Designing a Minibinder for Osmotically-Inducible Protein Y

A lone tyrosine supplies the only aromatic ring at this site on our target, bacterial osmotically-inducible protein Y. It sits near the start of a helix dotted with valines, serines and charged groups, which leads into a loop and a strand.

Target sequence: MRTIYGFARLLAVLALFATFQGCTTTQSHESTGQYVDDSVITSKVKAAIVNDMALKGLQINVKTYQGVVQLSGFVNSAANASKAEELARGVQGVTEVHNDLIVKGQ

Starting binder, 73 residues with two helices: DYLQDMLFENFLDIRRVRRQRRAARRMKRAARRAGDPRMARMAAGMERGLELVERAYLEEHRVLRRVIREEAA

Computed backbone of the complex, before any changes:
Amino acid sequence: MRTIYGFARLLAVLALFATFQGCTTTQSHESTGQYVDDSVITSKVKAAIVNDMALKGLQINVKTYQGVVQLSGFVNSAANASKAEELARGVQGVTEVHNDLIVKGQ
Amino acid sequence: DYLQDMLFENFLDIRRVRRQRRAARRMKRAARRAGDPRMARMAAGMERGLELVERAYLEEHRVLRRVIREEAA
Repeated sequence: MRTIYGFARLLAVLALFATFQGCTTTQSHESTGQYVDDSVITSKVKAAIVNDMALKGLQINVKTYQGVVQLSGFVNSAANASKAEELARGVQGVTEVHNDLIVKGQ
Repeated sequence: DYLQDMLFENFLDIRRVRRQRRAARRMKRAARRAGDPRMARMAAGMERGLELVERAYLEEHRVLRRVIREEAA
């Protein structure tokens, strides 16, 4: 008769786990802690870029994986590409910046 | 326009992370009721981490709205 309690606890744990799985569907090689840190880094880098007077109108995409920030999209000068990288490096938790921005002529 | 697209994506991110945070809280409470303190601590850590993400997204939201307002002026 005691096996009913063990079975019910197992079912409850499995149901909770199944409910939460939707939050981690894109994390094949990234822990939950790294996901949280990367999401915060991405948001802070985006905020820094749009807050910058020279960069705020440029289509700059920001992605972060394990503290490595990738910048992609288009900027109007090499100076602004370097500024975007500088802003990204200034965010706490960034370990590396891959600057893939394309400079379009004026 | 690009800033409006960023604002919409940010709104979706806020909705998603709030949903995830509530789910983590439910998992924490259920683990405590089941007498599983290891699962409860793990779920509590997830809840706290998702609160940090939510705060960052809300800060991003405020910056985006300010910049959009300044561009309209």

Every structure and every effect on binding described here comes from computation, and none has been measured.

Round 1. What does Y2W, a larger ring at the start of binder helix 1, do? Prediction: it is very helpful. Tyr2 rests against target Leu58 and Gln59 and hydrogen-bonds to the Ile60 backbone. Trp2 bonds to the Leu58 backbone instead and extends the packing to Asn61. Elsewhere, binder Leu3 meets target Val50, while binder Arg16 loses its bond to target Tyr35. The broader ring may cover the loop and strand better. We carry Trp2 forward.

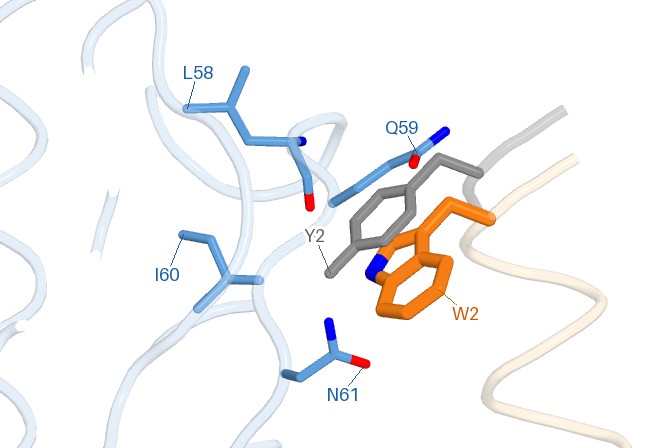
Y2W beside target Leu58, Gln59, Ile60 and Asn61, with the old side chain gray, the new one orange and target residues blue. Dashes in these pictures mark polar contacts in a single prediction; some don't hold up in repeat predictions, and the text doesn't count them.

Round 2. How does L52R, on helix 2, fare? Prediction: this mutation is helpful. Leu52 only grazes target Val40, whereas Arg52 forms a salt bridge with target Asp37. A long, positive side chain seems to make better use of a position within reach of an acid. Arg52 joins the running best.

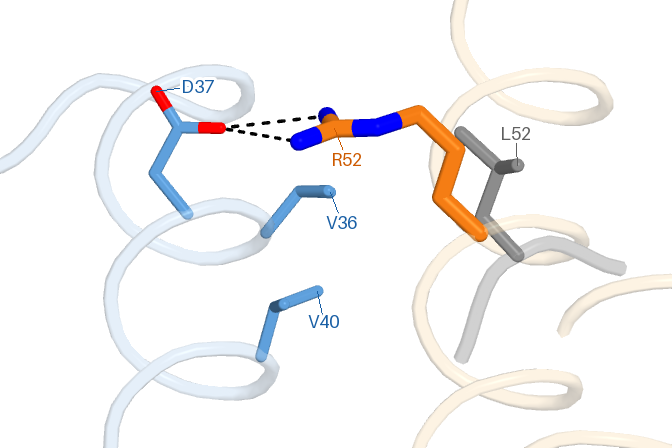
L52R near target Val36, Asp37 and Val40.

Round 3. What about one more carbon on helix 2, through V53I? Prediction: harmless, with no real gain. Ile53 keeps valine's contacts with target Val36 and Ser39 and adds Tyr35, so touching more does not always help. Val53 stays.

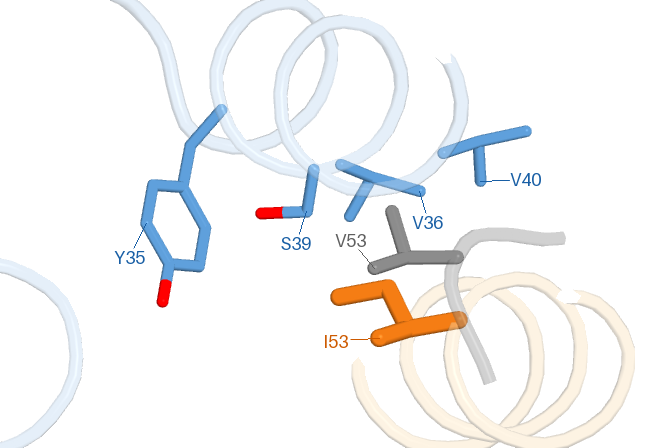
V53I facing target Tyr35, Val36 and Ser39.

Round 4. What happens with W2Q? Prediction: the effect is very harmful. Gln2 lies against target Gly57 and Gln59, both the packing and the hydrogen bond with Leu58 disappear, and the binder shifts. A flexible amide probably cannot replace a broad, flat ring.

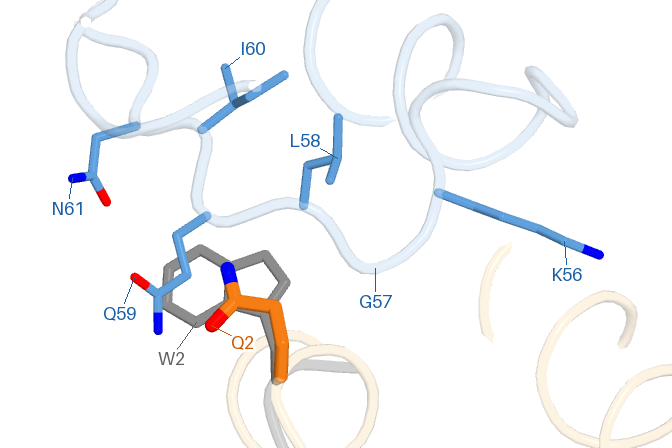
W2Q along target Lys56 through Asn61.

Round 5. Where does E60N, on helix 2, take us? Prediction: it is very harmful. Glu60 hydrogen-bonds to target Ser43 and leans on Lys46; with Asn60, the binder cannot be placed reliably. Shorter and uncharged, asparagine may lack both the reach and the attraction to lysine.

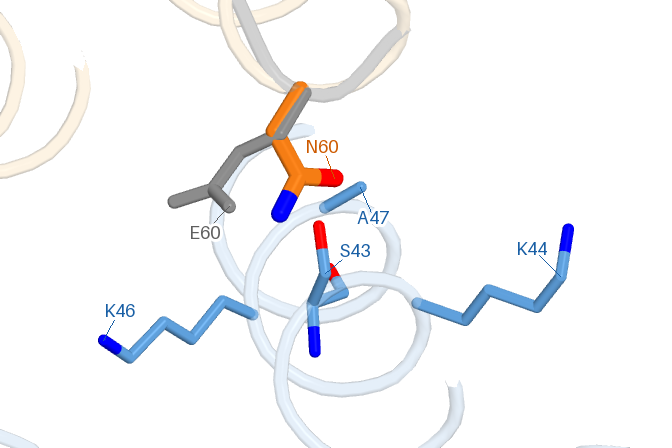
E60N laid onto the earlier design's pose, near target Ser43 and Lys46.

Round 6. Suppose we combine W2V with V67W, late in helix 2? Prediction: the pair is very harmful. Trp2 normally holds target Leu58 and Gln59, and binder Val67 sits against target Val50 and Lys56. The variant has no dependable binding arrangement. The missing ring, the added bulk or both could be responsible.

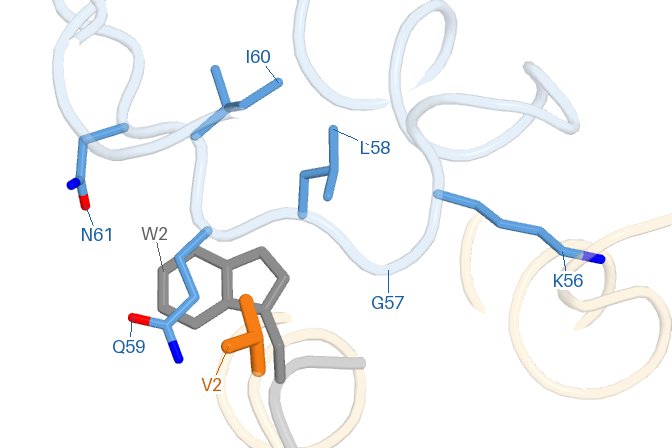
W2V laid onto the earlier design's pose, beside target Leu58 and Gln59.

Round 7. How do Y57Q and E60S act together on helix 2? Prediction: they are very harmful. Binder Tyr57 and Glu60 both engage target Ser43, one by packing and one by hydrogen bonding. Without them the binder's placement is uncertain, and we cannot divide the blame.

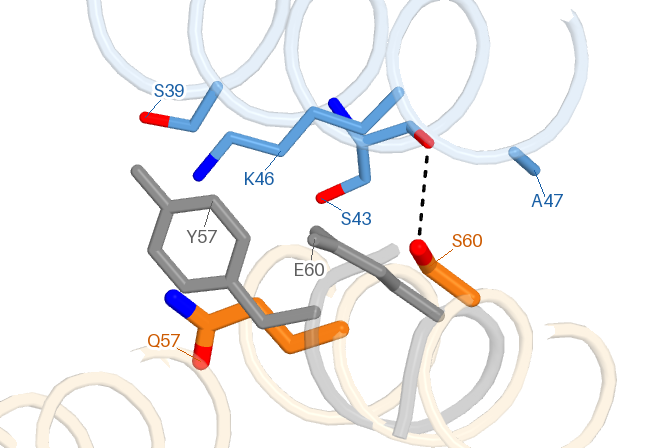
Y57Q and E60S near target Ser39, Ser43 and Lys46.

Round 8. What follows from L3F, on helix 1? Prediction: a very harmful result. Leu3 nestles against target Val50, but Phe3 contacts Lys56 instead, and binder Met6 loses touch with target Lys46. Both side chains are hydrophobic, so shape is the likely problem.

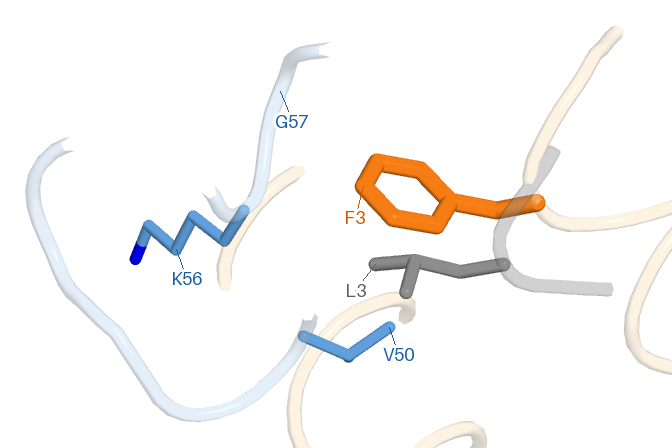
L3F among target Val50, Lys56 and Gly57.

Round 9. Does M27Q, further along helix 1, matter? Prediction: it is harmless and changes little. Neither side chain keeps a lasting hold on the target. Binder Met46 picks up target Thr32 without evident benefit, and the running best stands.

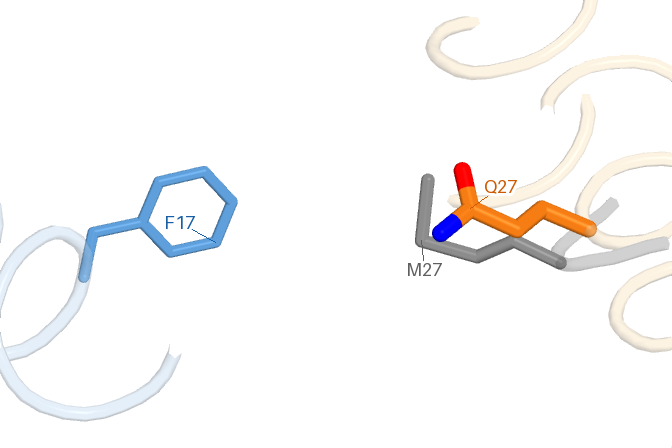
M27Q shown with target Phe17.

Round 10. What do you expect from R26K with E60A? Prediction: together they are very harmful. Arg26, on helix 1, has no regular target partner, while alanine at binder position 60 removes the group that bonds to target Ser43. No trustworthy complex emerges. Round 5 makes E60A the likelier cause, although it is not isolated here.

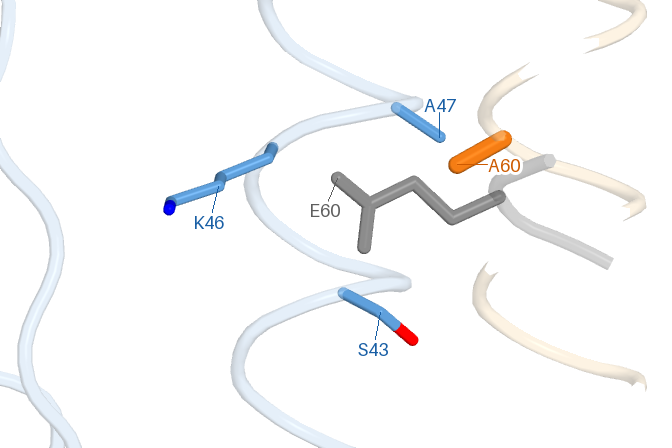
E60A opposite target Ser43, Lys46 and Ala47.

Round 11. And one mutation on each helix, A23Y and R66L? Prediction: this combination is very harmful. Tyr23 merely brushes target Leu16, where alanine has no stable contact. Leu66 cannot make arginine's hydrogen bond to target Asn51, and binder Met6 leaves target Val50. Those losses plausibly outweigh so faint a gain.

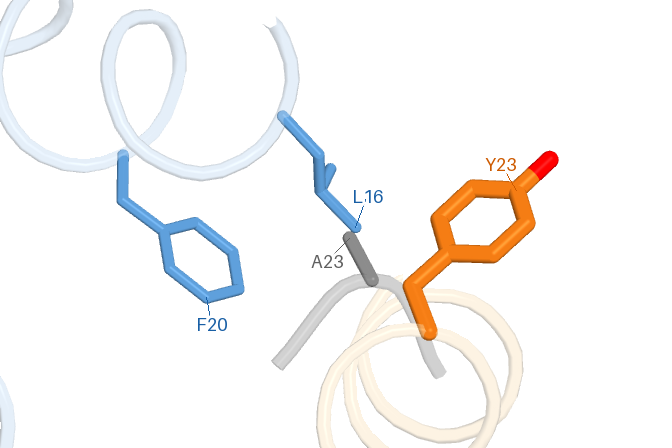
A23Y near target Leu16 and Phe20.

Round 12. How do two histidines, W2H and V53H, perform? Prediction: they are very harmful. His2 keeps the bond to the target Leu58 backbone but packs only against Gln59. Binder His53 trades target Val36 for a hydrogen bond to Asp37, and the binder moves. A polar ring may fit valine's place poorly, but either mutation could contribute.

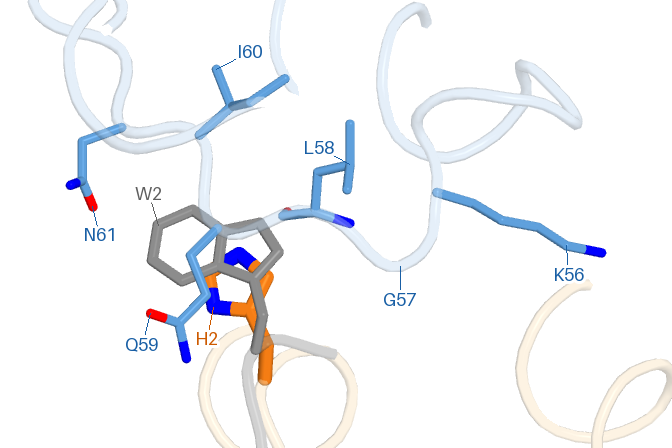
W2H beside target Leu58, Gln59 and Asn61.

Round 13. What does W2F do alone? Prediction: it is harmful, though less so than W2Q. Phe2 still touches target Gln59 but loses Leu58. Its smaller ring, which cannot donate a hydrogen bond, may suit this loop less well.

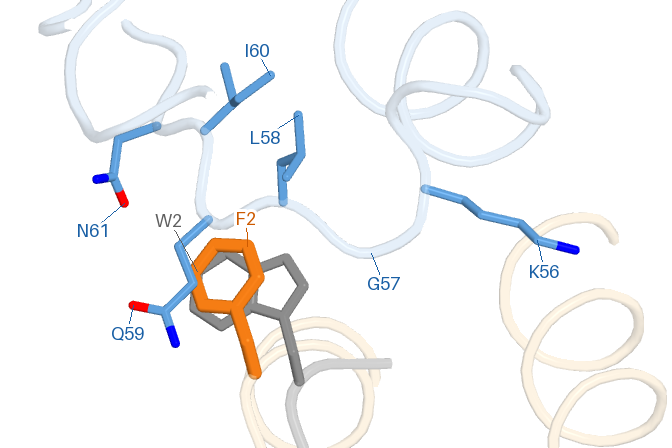
W2F along target Lys56 through Asn61.

Round 14. What comes of L50M with L64Y, both on helix 2? Prediction: the pair is harmless, leaving us about level. Binder Met50 retains leucine's contact with target Phe20 and adds Tyr35. Binder Tyr64 covers target Val50, as Leu64 does. Preserved packing probably explains the tolerance; neither mutation is kept.

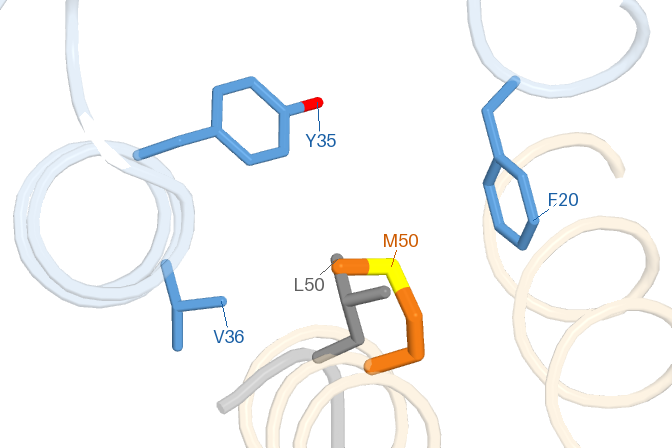
L50M among target Phe20, Tyr35 and Val36.

Round 15. What if W2H comes with A44E, on helix 2? Prediction: harmless, roughly matching the running best. His2 touches target Gln59 but loses Leu58, including the hydrogen bond. Binder position 44 stays off the interface, and binder Ala34 gains target Arg9. These contacts do not readily explain the result, which turns suspicion toward V53H in round 12. We keep neither mutation.

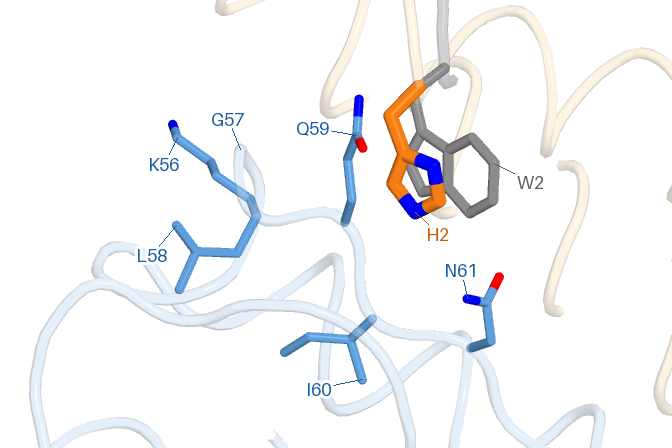
W2H shown with target Gly57, Leu58 and Gln59.

Round 16. How about A30F, on helix 1? Prediction: the mutation is harmless but brings no advantage. Neither alanine nor phenylalanine settles against the target, so the ring apparently goes unused. Ala30 remains.

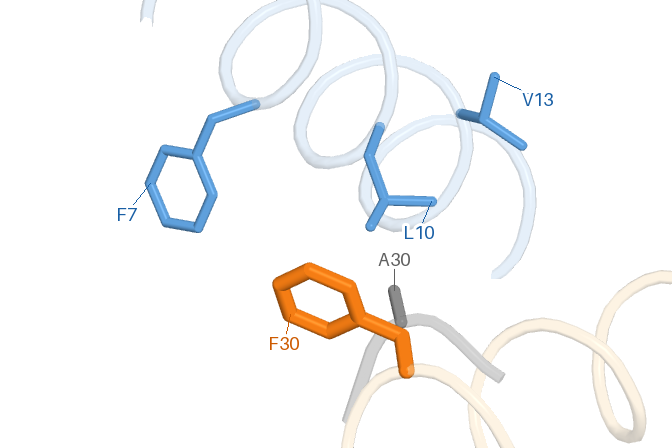
A30F with target Phe7, Leu10 and Val13.

Round 17. What do M39V and L50F do on helix 2? Prediction: together they are helpful. Binder position 39 has no lasting contact either way. Binder Leu50 touches target Phe20, whereas Phe50 lies against Tyr35 and Val36; binder Val63 also gains target Val50. Aromatic packing is a plausible cause, though L50F is never tried alone. Both mutations enter the running best.

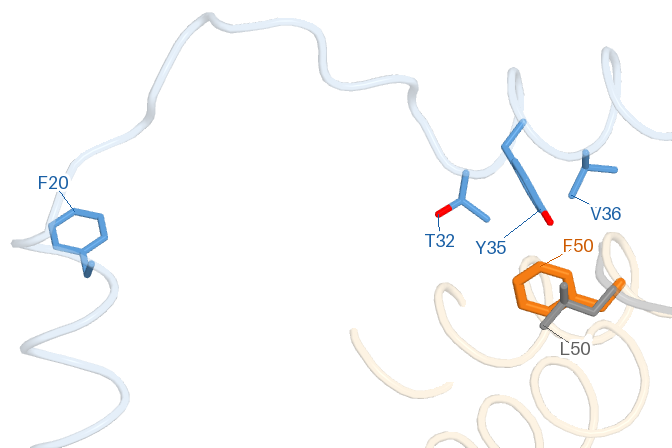
L50F near target Phe20, Thr32, Tyr35 and Val36.

Round 18. How does the binder take Q20M, on helix 1, with V67F? Prediction: the pair is very harmful. Gln20 only skims target Tyr35, while Met20 packs against it and Cys23. Binder Phe67 adds target Gly57 to valine's contacts. However, binder Leu3 loses target Val50 and Gly57, and binder Met6 loses target Lys46. The larger ring may crowd out helix 1, though the two effects cannot be separated.

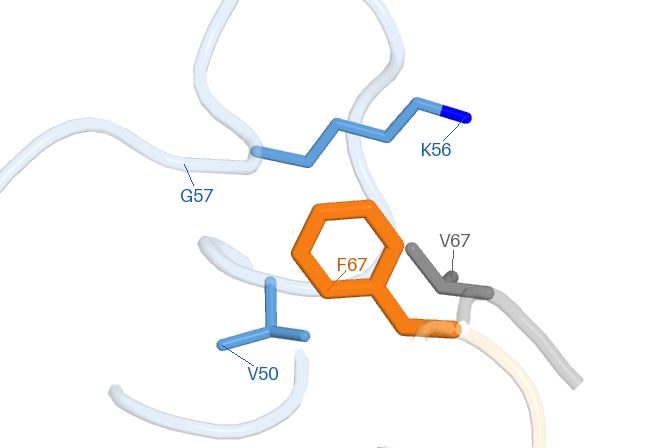
V67F against target Val50, Lys56 and Gly57.

Round 19. What results from R52P with E71Q, both on helix 2? Prediction: a very harmful outcome. Binder Arg52 and Glu71 form salt bridges with target Asp37 and Lys56, respectively, and both vanish. Pro52 hardly reaches target Val40, Gln71 finds no stable partner, and binder Val63 loses target Val50. Proline may also distort the helix.

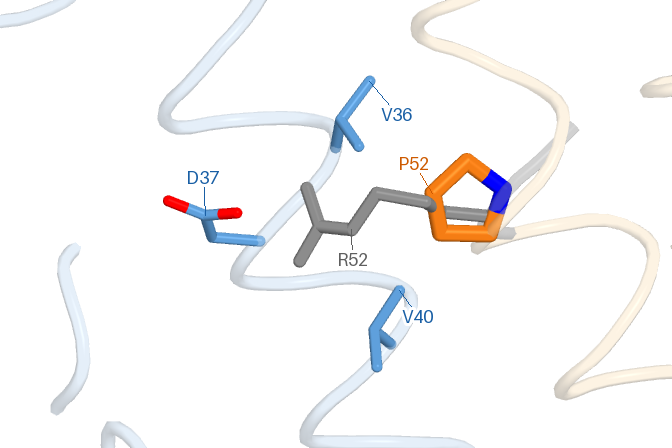
R52P beside target Val36, Asp37 and Val40.

The best design overall comes from round 17. It carries Y2W, M39V, L50F and L52R, and is predicted to bind far better than the start, with a confidently modelled interface.

Final sequence: DWLQDMLFENFLDIRRVRRQRRAARRMKRAARRAGDPRVARMAAGMERGFERVERAYLEEHRVLRRVIREEAA

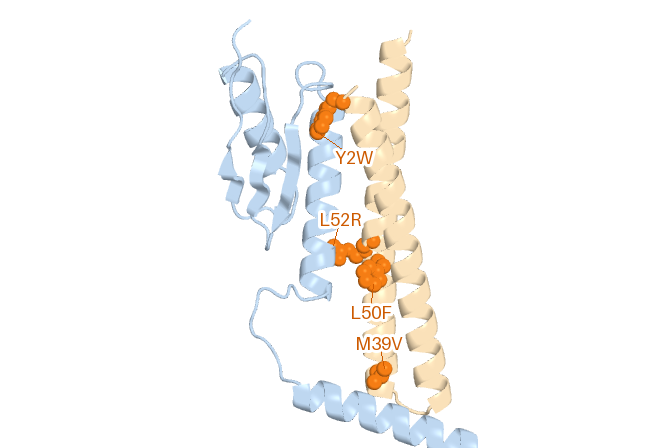
The whole final complex, with the target pale blue, the binder pale orange and side chains that differ from the start as orange spheres.

So what does this target want? At its loop and strand, the predictions favor tryptophan at binder position 2, over tyrosine, phenylalanine or glutamine; histidine keeps pace in one pairing. Around target Tyr35 and Val36, they favor hydrophobic cover: valine or isoleucine at binder position 53, and probably phenylalanine at 50. Target Val50 is best served here by moderately sized nonpolar side chains, from binder Leu3, Met6, Val63, Leu64 and Val67, although position 64 also accepts tyrosine.

The predictions also favor matched polar partners: binder Glu60 for target Ser43 and Lys46, and binder Arg52 for target Asp37. Paired mutations lend less direct support to binder Arg66 for target Asn51 and binder Glu71 for target Lys56. In the binder, the predictions argue against short, neutral residues at 60, phenylalanine at 3 and, more tentatively, large rings at 67, histidine at 53 and proline at 52. Mutations at binder positions 27 and 30, off the interface, are expected to offer little.